# Designing a minibinder against desulfoferrodoxin from Eubacteriales

Target sequence: MSRFLQCKECHGICLVLFGKEDAGCGTYEKLHANTSDGAVEKHLPVVKAWKNVVEVRVGENDHPMADDHFITWVYLETTRGGHLRVLKPGDEPAAVFSLSDEEKPLAVYEYCNLHGLWKKELDA

Starting binder sequence: GREFEDEVFDRAHRKLRRFLRRELRRAIRRGELNRQEARNLGVRMLRALFRVYEEVDYRGKSVEELVAEIMAILKRDFARELRELLRRKAQ

Co-folded model of the target and the binder:
């Protein structure tokens, strides 16, 4: 399960690659997915997969991609690690990932600069 | 998964990727698109593959026929999207 922290001062976001479950060090706080008051239909990732190709849209209705309000990145967690796609204002609120033959998708995360971290679990 | 439908998707996806690589590189080289515009058009076309794949009528068609039909739709959509982007930039 991927763990994201945010710096209290600069608001930079980090992925914890190794360490204890509660790896906050005072300067960082843990981000909790799906806890914002943002619209679910614009923030909860929507995922389609065919063979090794995974389409992620944010969300059921496309999220704005304006300079002051946009999806900053999409992260696909897999059985072999993860795939990060960084997005900028004006980009499509979506990403398409290609996985290796043995690699299975597990979860999708996305971060909205105003409405925080959102997660969709992927089950068979 | 359906083995037949999976093969159709896999073939169309590989063909679309090759087509996009060629055409988007050409558009950048000609100064028609910047890198962000090319990336976004590529993403829109990949999203279109997922949609067209689900909408095409599979009845009585071979894998080859379906892939050709899907690619014809996607190539037509690509040309339209590119023309619209170029029209907006000329304003």
């Amino acid at each position: 399960m991927s763990r994201f922290l945010q710096c209290k001062e600069c608001h930079g976001i980090c992925l914890v690659l190794f360490g204890k479950e509660d790896a906050g060090c005072g300067t960082y706080e843990k981000l909790h997915a799906n806890t914002s008051d943002g619209a679910v239909e614009k923030h909860l990732p929507v995922v389609k997969a065919w063979k090794n190709v995974v389409e992620v849209r944010v969300g059921e209705n496309d999220h704005p991609m304006a300079d002051d309000h946009f999806i900053t990145w999409v992260y696909l967690e897999t059985t072999r690690g993860g795939h990060l796609r960084v997005l900028k204002p004006g980009d499509e609120p979506a990403a398409v990932f290609s996985l290796s033959d043995e690699e299975k998708p597990l979860a999708v995360y996305e971060y909205c600069n105003l409405h925080g971290l959102w997660k969709k679990e992927l089950d068979a | 998964g359906r083995e037949f439908e999976d093969e159709v998707f896999d073939r169309a996806h590989r063909k679309l990727r090759r087509f996009l690589r060629r055409e988007l590189r050409r558009a950048i080289r000609r100064g028609e698109l910047n890198r962000q515009e090319a990336r976004n058009l590529g993403v829109r076309m990949l999203r279109a593959l997922f949609r067209v794949y689900e909408e095409v009528d599979y009845r009585g068609k071979s894998v080859e026929e379906l892939v050709a039909e899907i690619m014809a739709i996607l190539k037509r959509d690509f040309a339209r999207e590119l023309r619209e982007l170029l029209r907006r930039k000329a304003q």

All structures and effects on binding described here came from computational prediction, not from laboratory experiments.

## Candidate 1: p.Asn40Leu

Asn40, in the binder's second helix, hydrogen-bonded to the backbone of target Gly90 and Glu92 and rested against Asp91 and Glu92. With leucine in its place, the candidate scored far below the starting design, which remained the current lead.

The model could no longer place the binder reliably. Leucine is similar in size to asparagine, but its side chain cannot form hydrogen bonds, so the loop's backbone groups probably lost a needed partner.

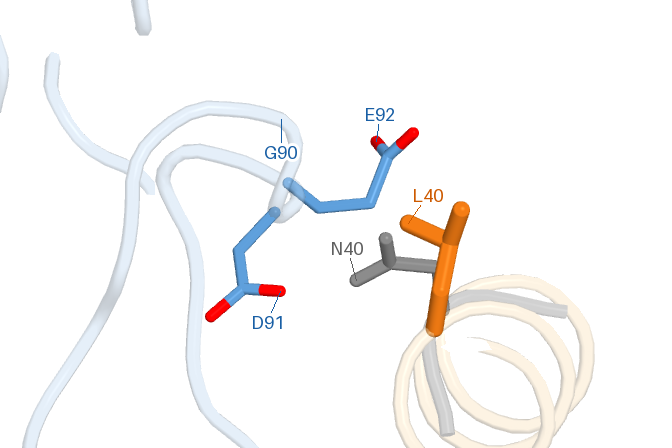
Binder mutation p.Asn40Leu beside target Gly90, Asp91 and Glu92, with the old side chain in gray, the new one in orange and target residues in blue. These views use one predicted model apiece and draw its polar contacts as dashes; the text follows the consensus of the predictions, so the two can differ.

## Candidate 2: p.Arg44Gln/p.Glu54Arg

Both mutations replaced salt-bridging residues on helix 2: Arg44 paired with target Glu92, and Glu54 with target Lys48. The candidate was expected to be a much weaker binder and was dropped.

No dependable bound structure emerged. Glutamine removed the charge facing Glu92, while arginine brought a positive charge toward Lys48. Either could have been responsible.

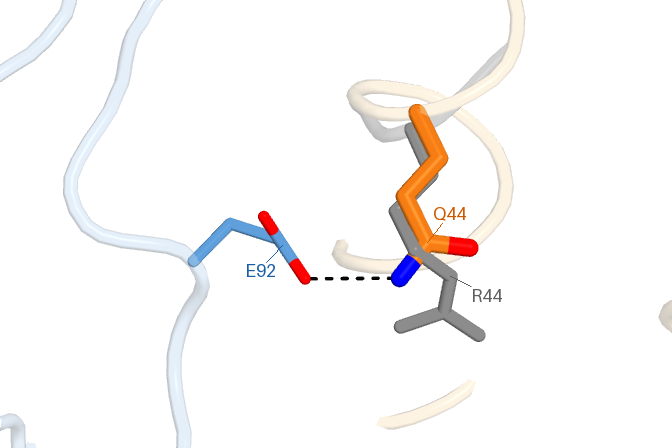
Binder mutation p.Arg44Gln near target Glu92.

## Candidate 3: p.Arg44Tyr/p.Phe50Val

Here Arg44, the partner of target Glu92, was changed along with Phe50, whose ring on helix 2 lay against target Lys48, Ala49, Val53 and Glu55. The pair was predicted to be very harmful, and the starting design was kept.

The binder's position became uncertain. Tyrosine lacks arginine's charge, and valine covers much less surface than phenylalanine, but the two effects could not be separated.

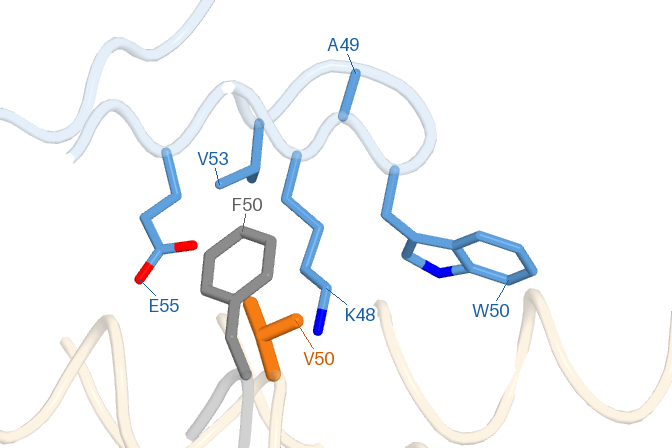
Binder mutation p.Phe50Val with target Lys48, Ala49, Trp50, Val53 and Glu55.

## Candidate 4: p.Phe9Leu/p.Gln36Phe

Phe9, on helix 1, contacted target Trp50 and Val53. Gln36, on helix 2, hydrogen-bonded to target Asp91 and the backbone of Pro89. Replacing both gave a candidate that scored far below the current lead.

It had no convincing docked arrangement. The cause may have been the loss of an aromatic ring beside Trp50, the loss of hydrogen bonds to the loop, or both.

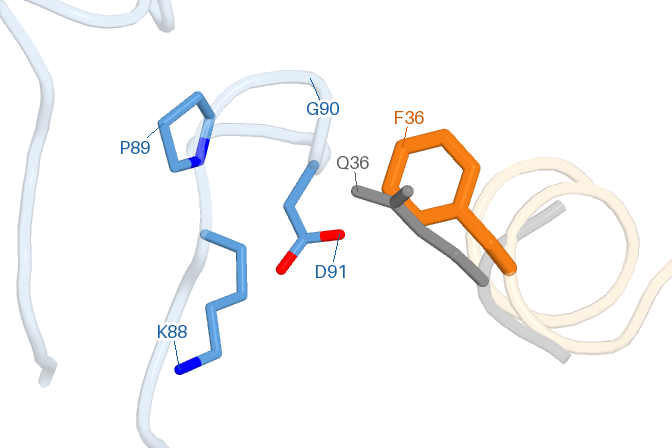
Binder mutation p.Gln36Phe beside target Lys88, Pro89, Gly90 and Asp91.

## Candidate 5: p.Arg44Glu/p.Arg47Glu

Both of these helix 2 arginines formed salt bridges with target Glu92. Arg47 also paired with Asp62, touched Ala94 and sat near the like-charged Arg57. Reversing both charges was predicted to be very harmful, so the starting design stayed in place.

The model found no trustworthy complex. Two glutamates facing Glu92 and Asp62 would plausibly have turned attraction into repulsion.

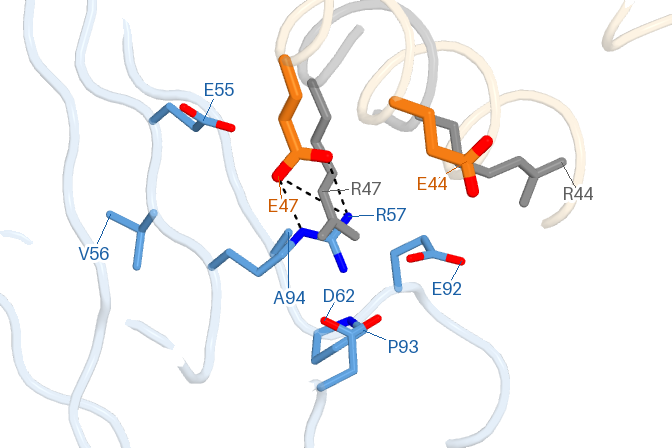
Binder mutations p.Arg44Glu/p.Arg47Glu with surrounding target residues, including Arg57, Asp62, Glu92 and Ala94.

## Candidate 6: p.Tyr53His

Binder Tyr53, late in helix 2, leaned on target Trp50. The histidine variant was expected to be a much stronger binder and became the current lead.

His53 still contacted Trp50, and new interactions appeared around it. Binder Arg2 hydrogen-bonded to the backbone of target Ala49, while binder Glu54 hydrogen-bonded to Trp50 and settled against Lys48. The smaller ring may have let neighboring residues approach more closely while preserving an aromatic contact.

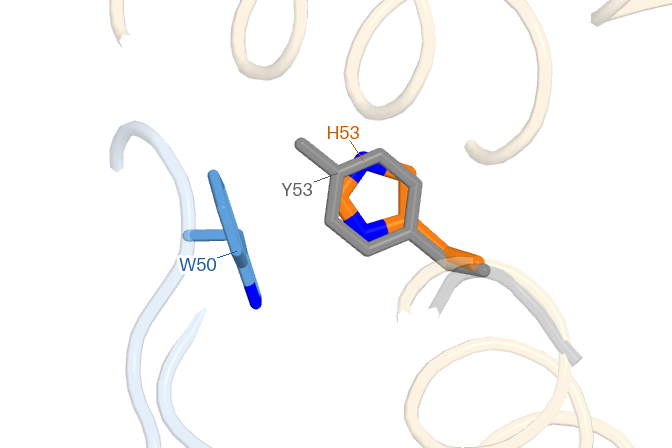
Binder mutation p.Tyr53His against target Trp50.

## Candidate 7: p.Arg47Met

In the current lead, Arg47 bridged to target Asp62 and Glu92 and touched Ala94 and the positively charged Arg57. Methionine was predicted to be harmless but offered no advantage, and it was not carried forward.

Met47 lay against target Glu55, Arg57 and Ala94. Binder Arg17 gained a hydrogen bond to target Ser98, whereas those from Arg2 to Ala49 and from Glu54 to Trp50 disappeared. Nonpolar contact and relief of the repulsion with Arg57 may have offset the lost salt bridges. A positive charge was apparently optional here.

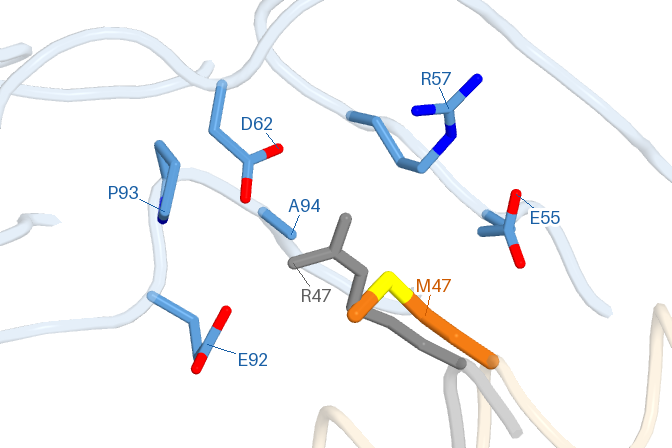
Binder mutation p.Arg47Met among target Glu55, Arg57, Asp62, Glu92, Pro93 and Ala94.

## Candidate 8: p.His13Phe/p.Phe50Gln

His13, on helix 1, touched target Val53, while binder Phe50 spanned target Lys48, Ala49, Trp50, Val53 and Glu55. This candidate scored far below the current lead and was set aside.

No binding mode was predicted with confidence. Exchanging the broad ring at position 50 for a flexible polar side chain was a plausible cause, although this pair alone could not clear the mutation at position 13.

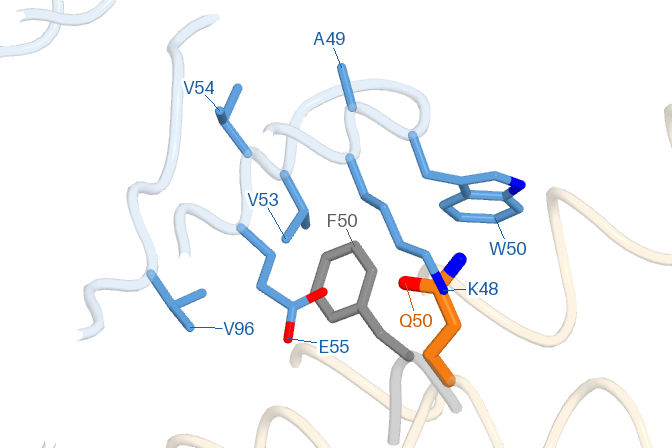
Binder mutation p.Phe50Gln over the target stretch from Lys48 to Glu55, with Val96 also drawn.

## Candidate 9: p.Arg2Tyr/p.Asp10Glu

On helix 1, Arg2 hydrogen-bonded to the backbone of target Ala49 and lay against Trp50, and Asp10 contacted target Lys51. The double mutant was expected to be a weaker binder, leaving the current lead unchanged.

Tyr2 made no lasting contact, Glu10 only grazed Lys51, and binder Glu54 lost its hydrogen bond to Trp50. Tyrosine probably could not reproduce arginine's long, flexible reach to the backbone, but Glu10 may have shared responsibility.

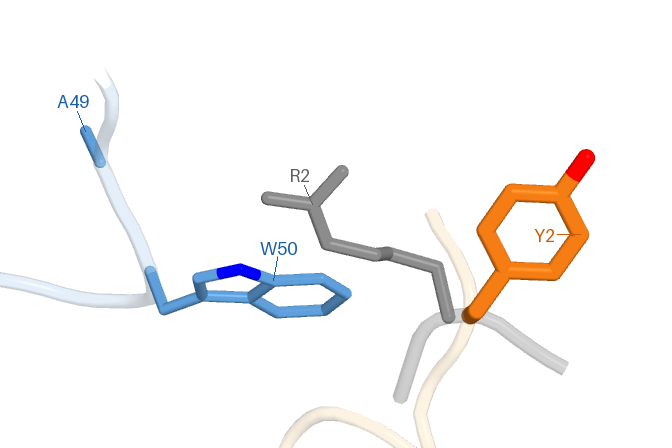
Binder mutation p.Arg2Tyr near target Ala49 and Trp50.

## Candidate 10: p.Asp10Met/p.Glu54Asp

Binder Asp10 rested on target Lys51. Binder Glu54 lay against target Lys48, formed a salt bridge with it and hydrogen-bonded to Trp50. Together, the mutations were predicted to be helpful, and both were carried into the current lead.

Met10 reached target Val53 as well as Lys51, while the shorter Asp54 retained only the salt bridge. Binder Asn40 no longer pressed against target Glu92, nor Phe50 against Ala49. Methionine suits both valine and the hydrocarbon portion of lysine, which might explain the gain, but neither mutation was tested alone.

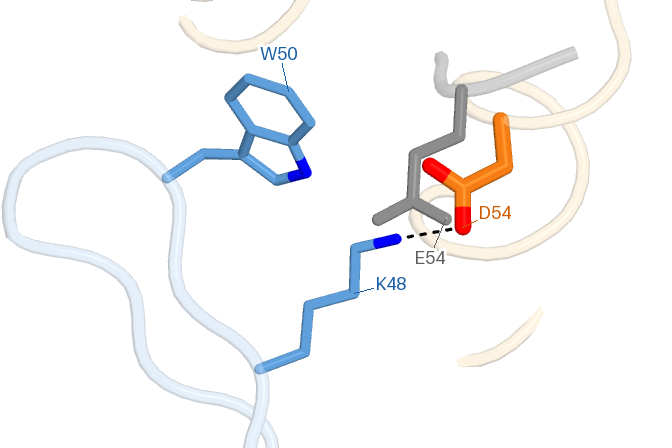
Binder mutation p.Glu54Asp beside target Lys48 and Trp50.

## Candidate 11: p.Phe50Leu

Binder Phe50 now contacted target Lys48, Trp50, Val53, Glu55 and Val96. With leucine there, the candidate scored far below the current lead, so phenylalanine was retained.

Leu50 still touched Lys48, Val53 and Glu55 but missed Trp50 and Val96. Elsewhere, binder Arg2, Met10 and Val43 lost contacts, despite new interactions of Asp6 with target Trp50 and Arg47 with target Glu55. Hydrophobicity alone seemed insufficient. A broad ring was probably needed to fill this site, consistent with the earlier valine and glutamine candidates.

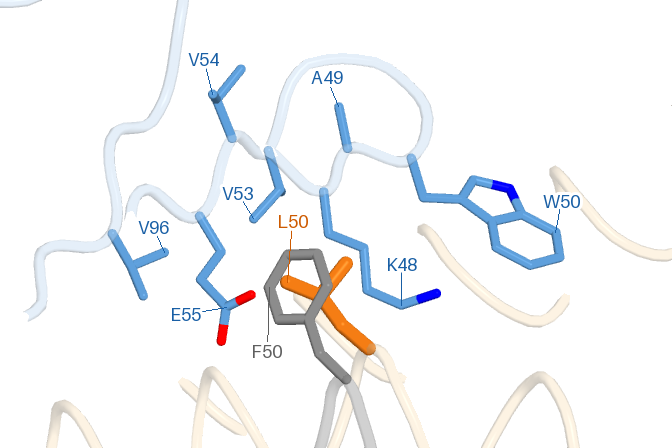
Binder mutation p.Phe50Leu with target residues including Lys48, Trp50, Val53, Glu55 and Val96.

## Candidate 12: p.His13Phe

The replacement of His13, which touched target Val53, was next made on its own. It was predicted to be harmless, with no clear benefit, and the current lead kept histidine.

Phe13 made the same contact, suggesting that either ring could cover the valine. Although the background had changed, this pointed to p.Phe50Gln as the main problem in candidate 8.

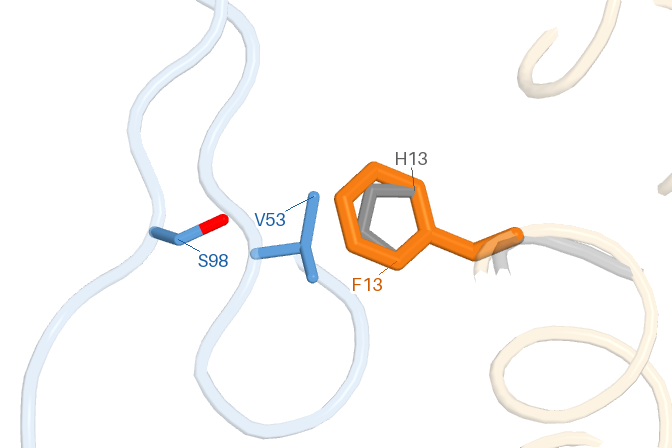
Binder mutation p.His13Phe near target Val53 and Ser98.

## Candidate 13: p.Glu64Ala

Glu64, on the binder's third helix, had no persistent contact with the target. The alanine variant scored about level with the current lead and was not adopted.

Ala64 made no contact either. A helix-compatible substitution away from the interface presumably had little to disturb.

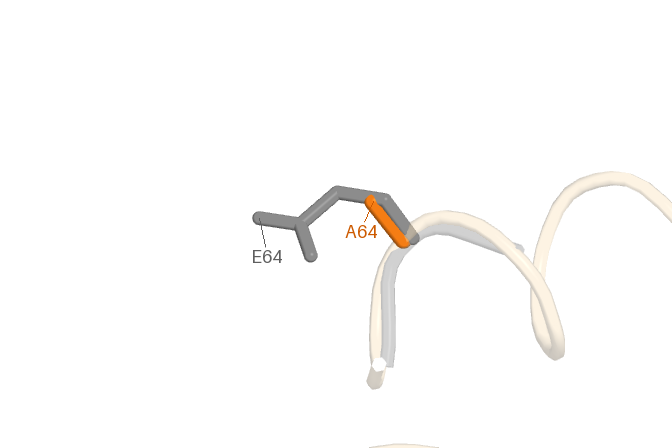
Binder mutation p.Glu64Ala, with no target residue close enough to be drawn.

## Candidate 14: p.Asp54Thr

Binder Asp54 formed the salt bridge with target Lys48. The threonine variant was expected to be a weaker binder, and aspartate stayed.

Thr54 had no stable target partner, although binder Asn40 regained its close contact with target Glu92. Both glutamate and aspartate had paired with Lys48, whereas threonine and the earlier arginine appeared only in lower-scoring candidates. Negative charge was therefore the likely requirement.

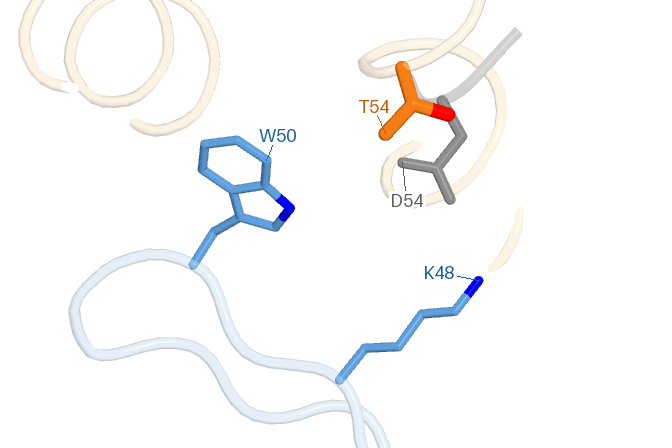
Binder mutation p.Asp54Thr beside target Lys48 and Trp50.

## Candidate 15: p.Glu7Arg

Glu7 lay on helix 1 among interface residues but did not consistently touch the target. Reversing its charge was predicted to be neutral, and the current lead stood.

Arg7 likewise found no partner. Charge seemed to matter little where the side chain did not meet the target.

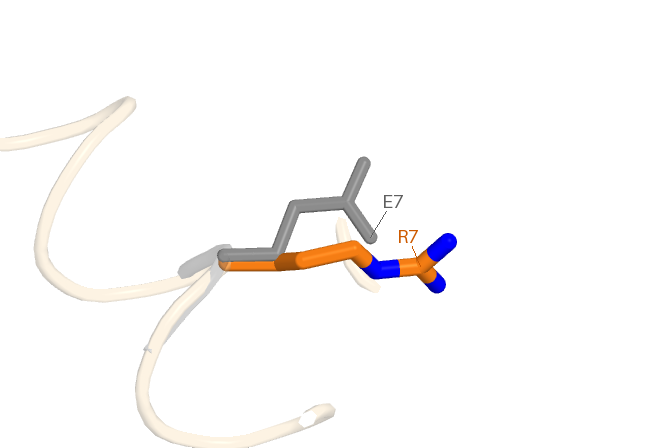
Binder mutation p.Glu7Arg, with no target residue near enough to be shown.

## Candidate 16: p.Phe9Arg

Binder Phe9, on helix 1, covered target Trp50 and Val53. The arginine variant scored far below the current lead and was discarded.

Arg9 kept contact with Trp50 but lost Val53. Binder Leu49 came to touch Trp50, while Arg2 and Glu5 lost their contacts with it and Arg2 lost its hydrogen bond to Ala49. A charged side chain probably suited this nonpolar patch poorly and unsettled the start of the helix. The earlier leucine candidate was also consistent with a preference for an aromatic ring.

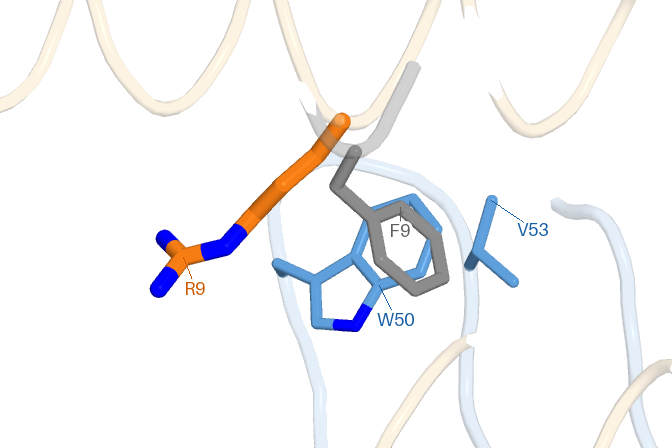
Binder mutation p.Phe9Arg with target Trp50 and Val53.

## The final design and what the target wants

The best design was candidate 10, carrying p.Asp10Met/p.Tyr53His/p.Glu54Asp. It scored far above the starting design, and its interface was predicted with confidence.

Final binder sequence: GREFEDEVFMRAHRKLRRFLRRELRRAIRRGELNRQEARNLGVRMLRALFRVHDEVDYRGKSVEELVAEIMAILKRDFARELRELLRRKAQ

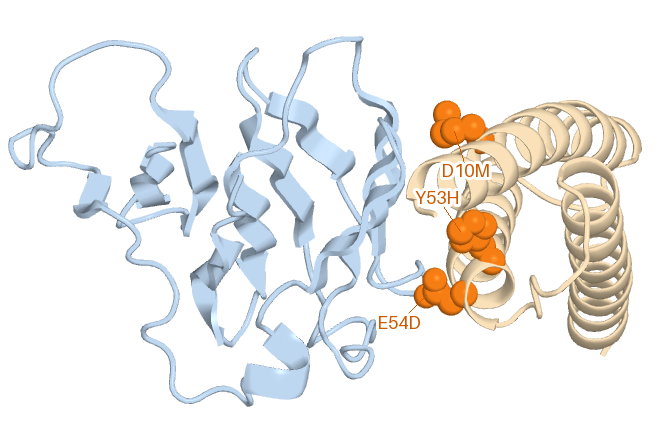
The final complex, with the target in pale blue, the binder in pale orange and side chains that differ from the start as orange spheres.

The predictions favored aromatic cover for the patch around target Trp50 and Val53: phenylalanine at binder positions 9 and 50, and histidine rather than tyrosine at 53. Beside this patch, they favored an acidic residue at 54 to pair with target Lys48. Methionine at 10 and arginine at 2 also looked useful, though each was varied only alongside another mutation.

At the target loop from Pro89 to Glu92, the predictions favored hydrogen-bonding side chains, most clearly binder Asn40. Support for Gln36 and for Arg44, the partner of Glu92, came only from double mutants. Position 47 tolerated methionine and position 13 phenylalanine, while the mutations at noncontacting positions 7 and 64 made little difference.

The changes to avoid, according to the predictions, were shrinking the ring at 50, placing arginine at 9, removing the hydrogen bonds at 40 or the negative charge at 54, and making both 44 and 47 acidic.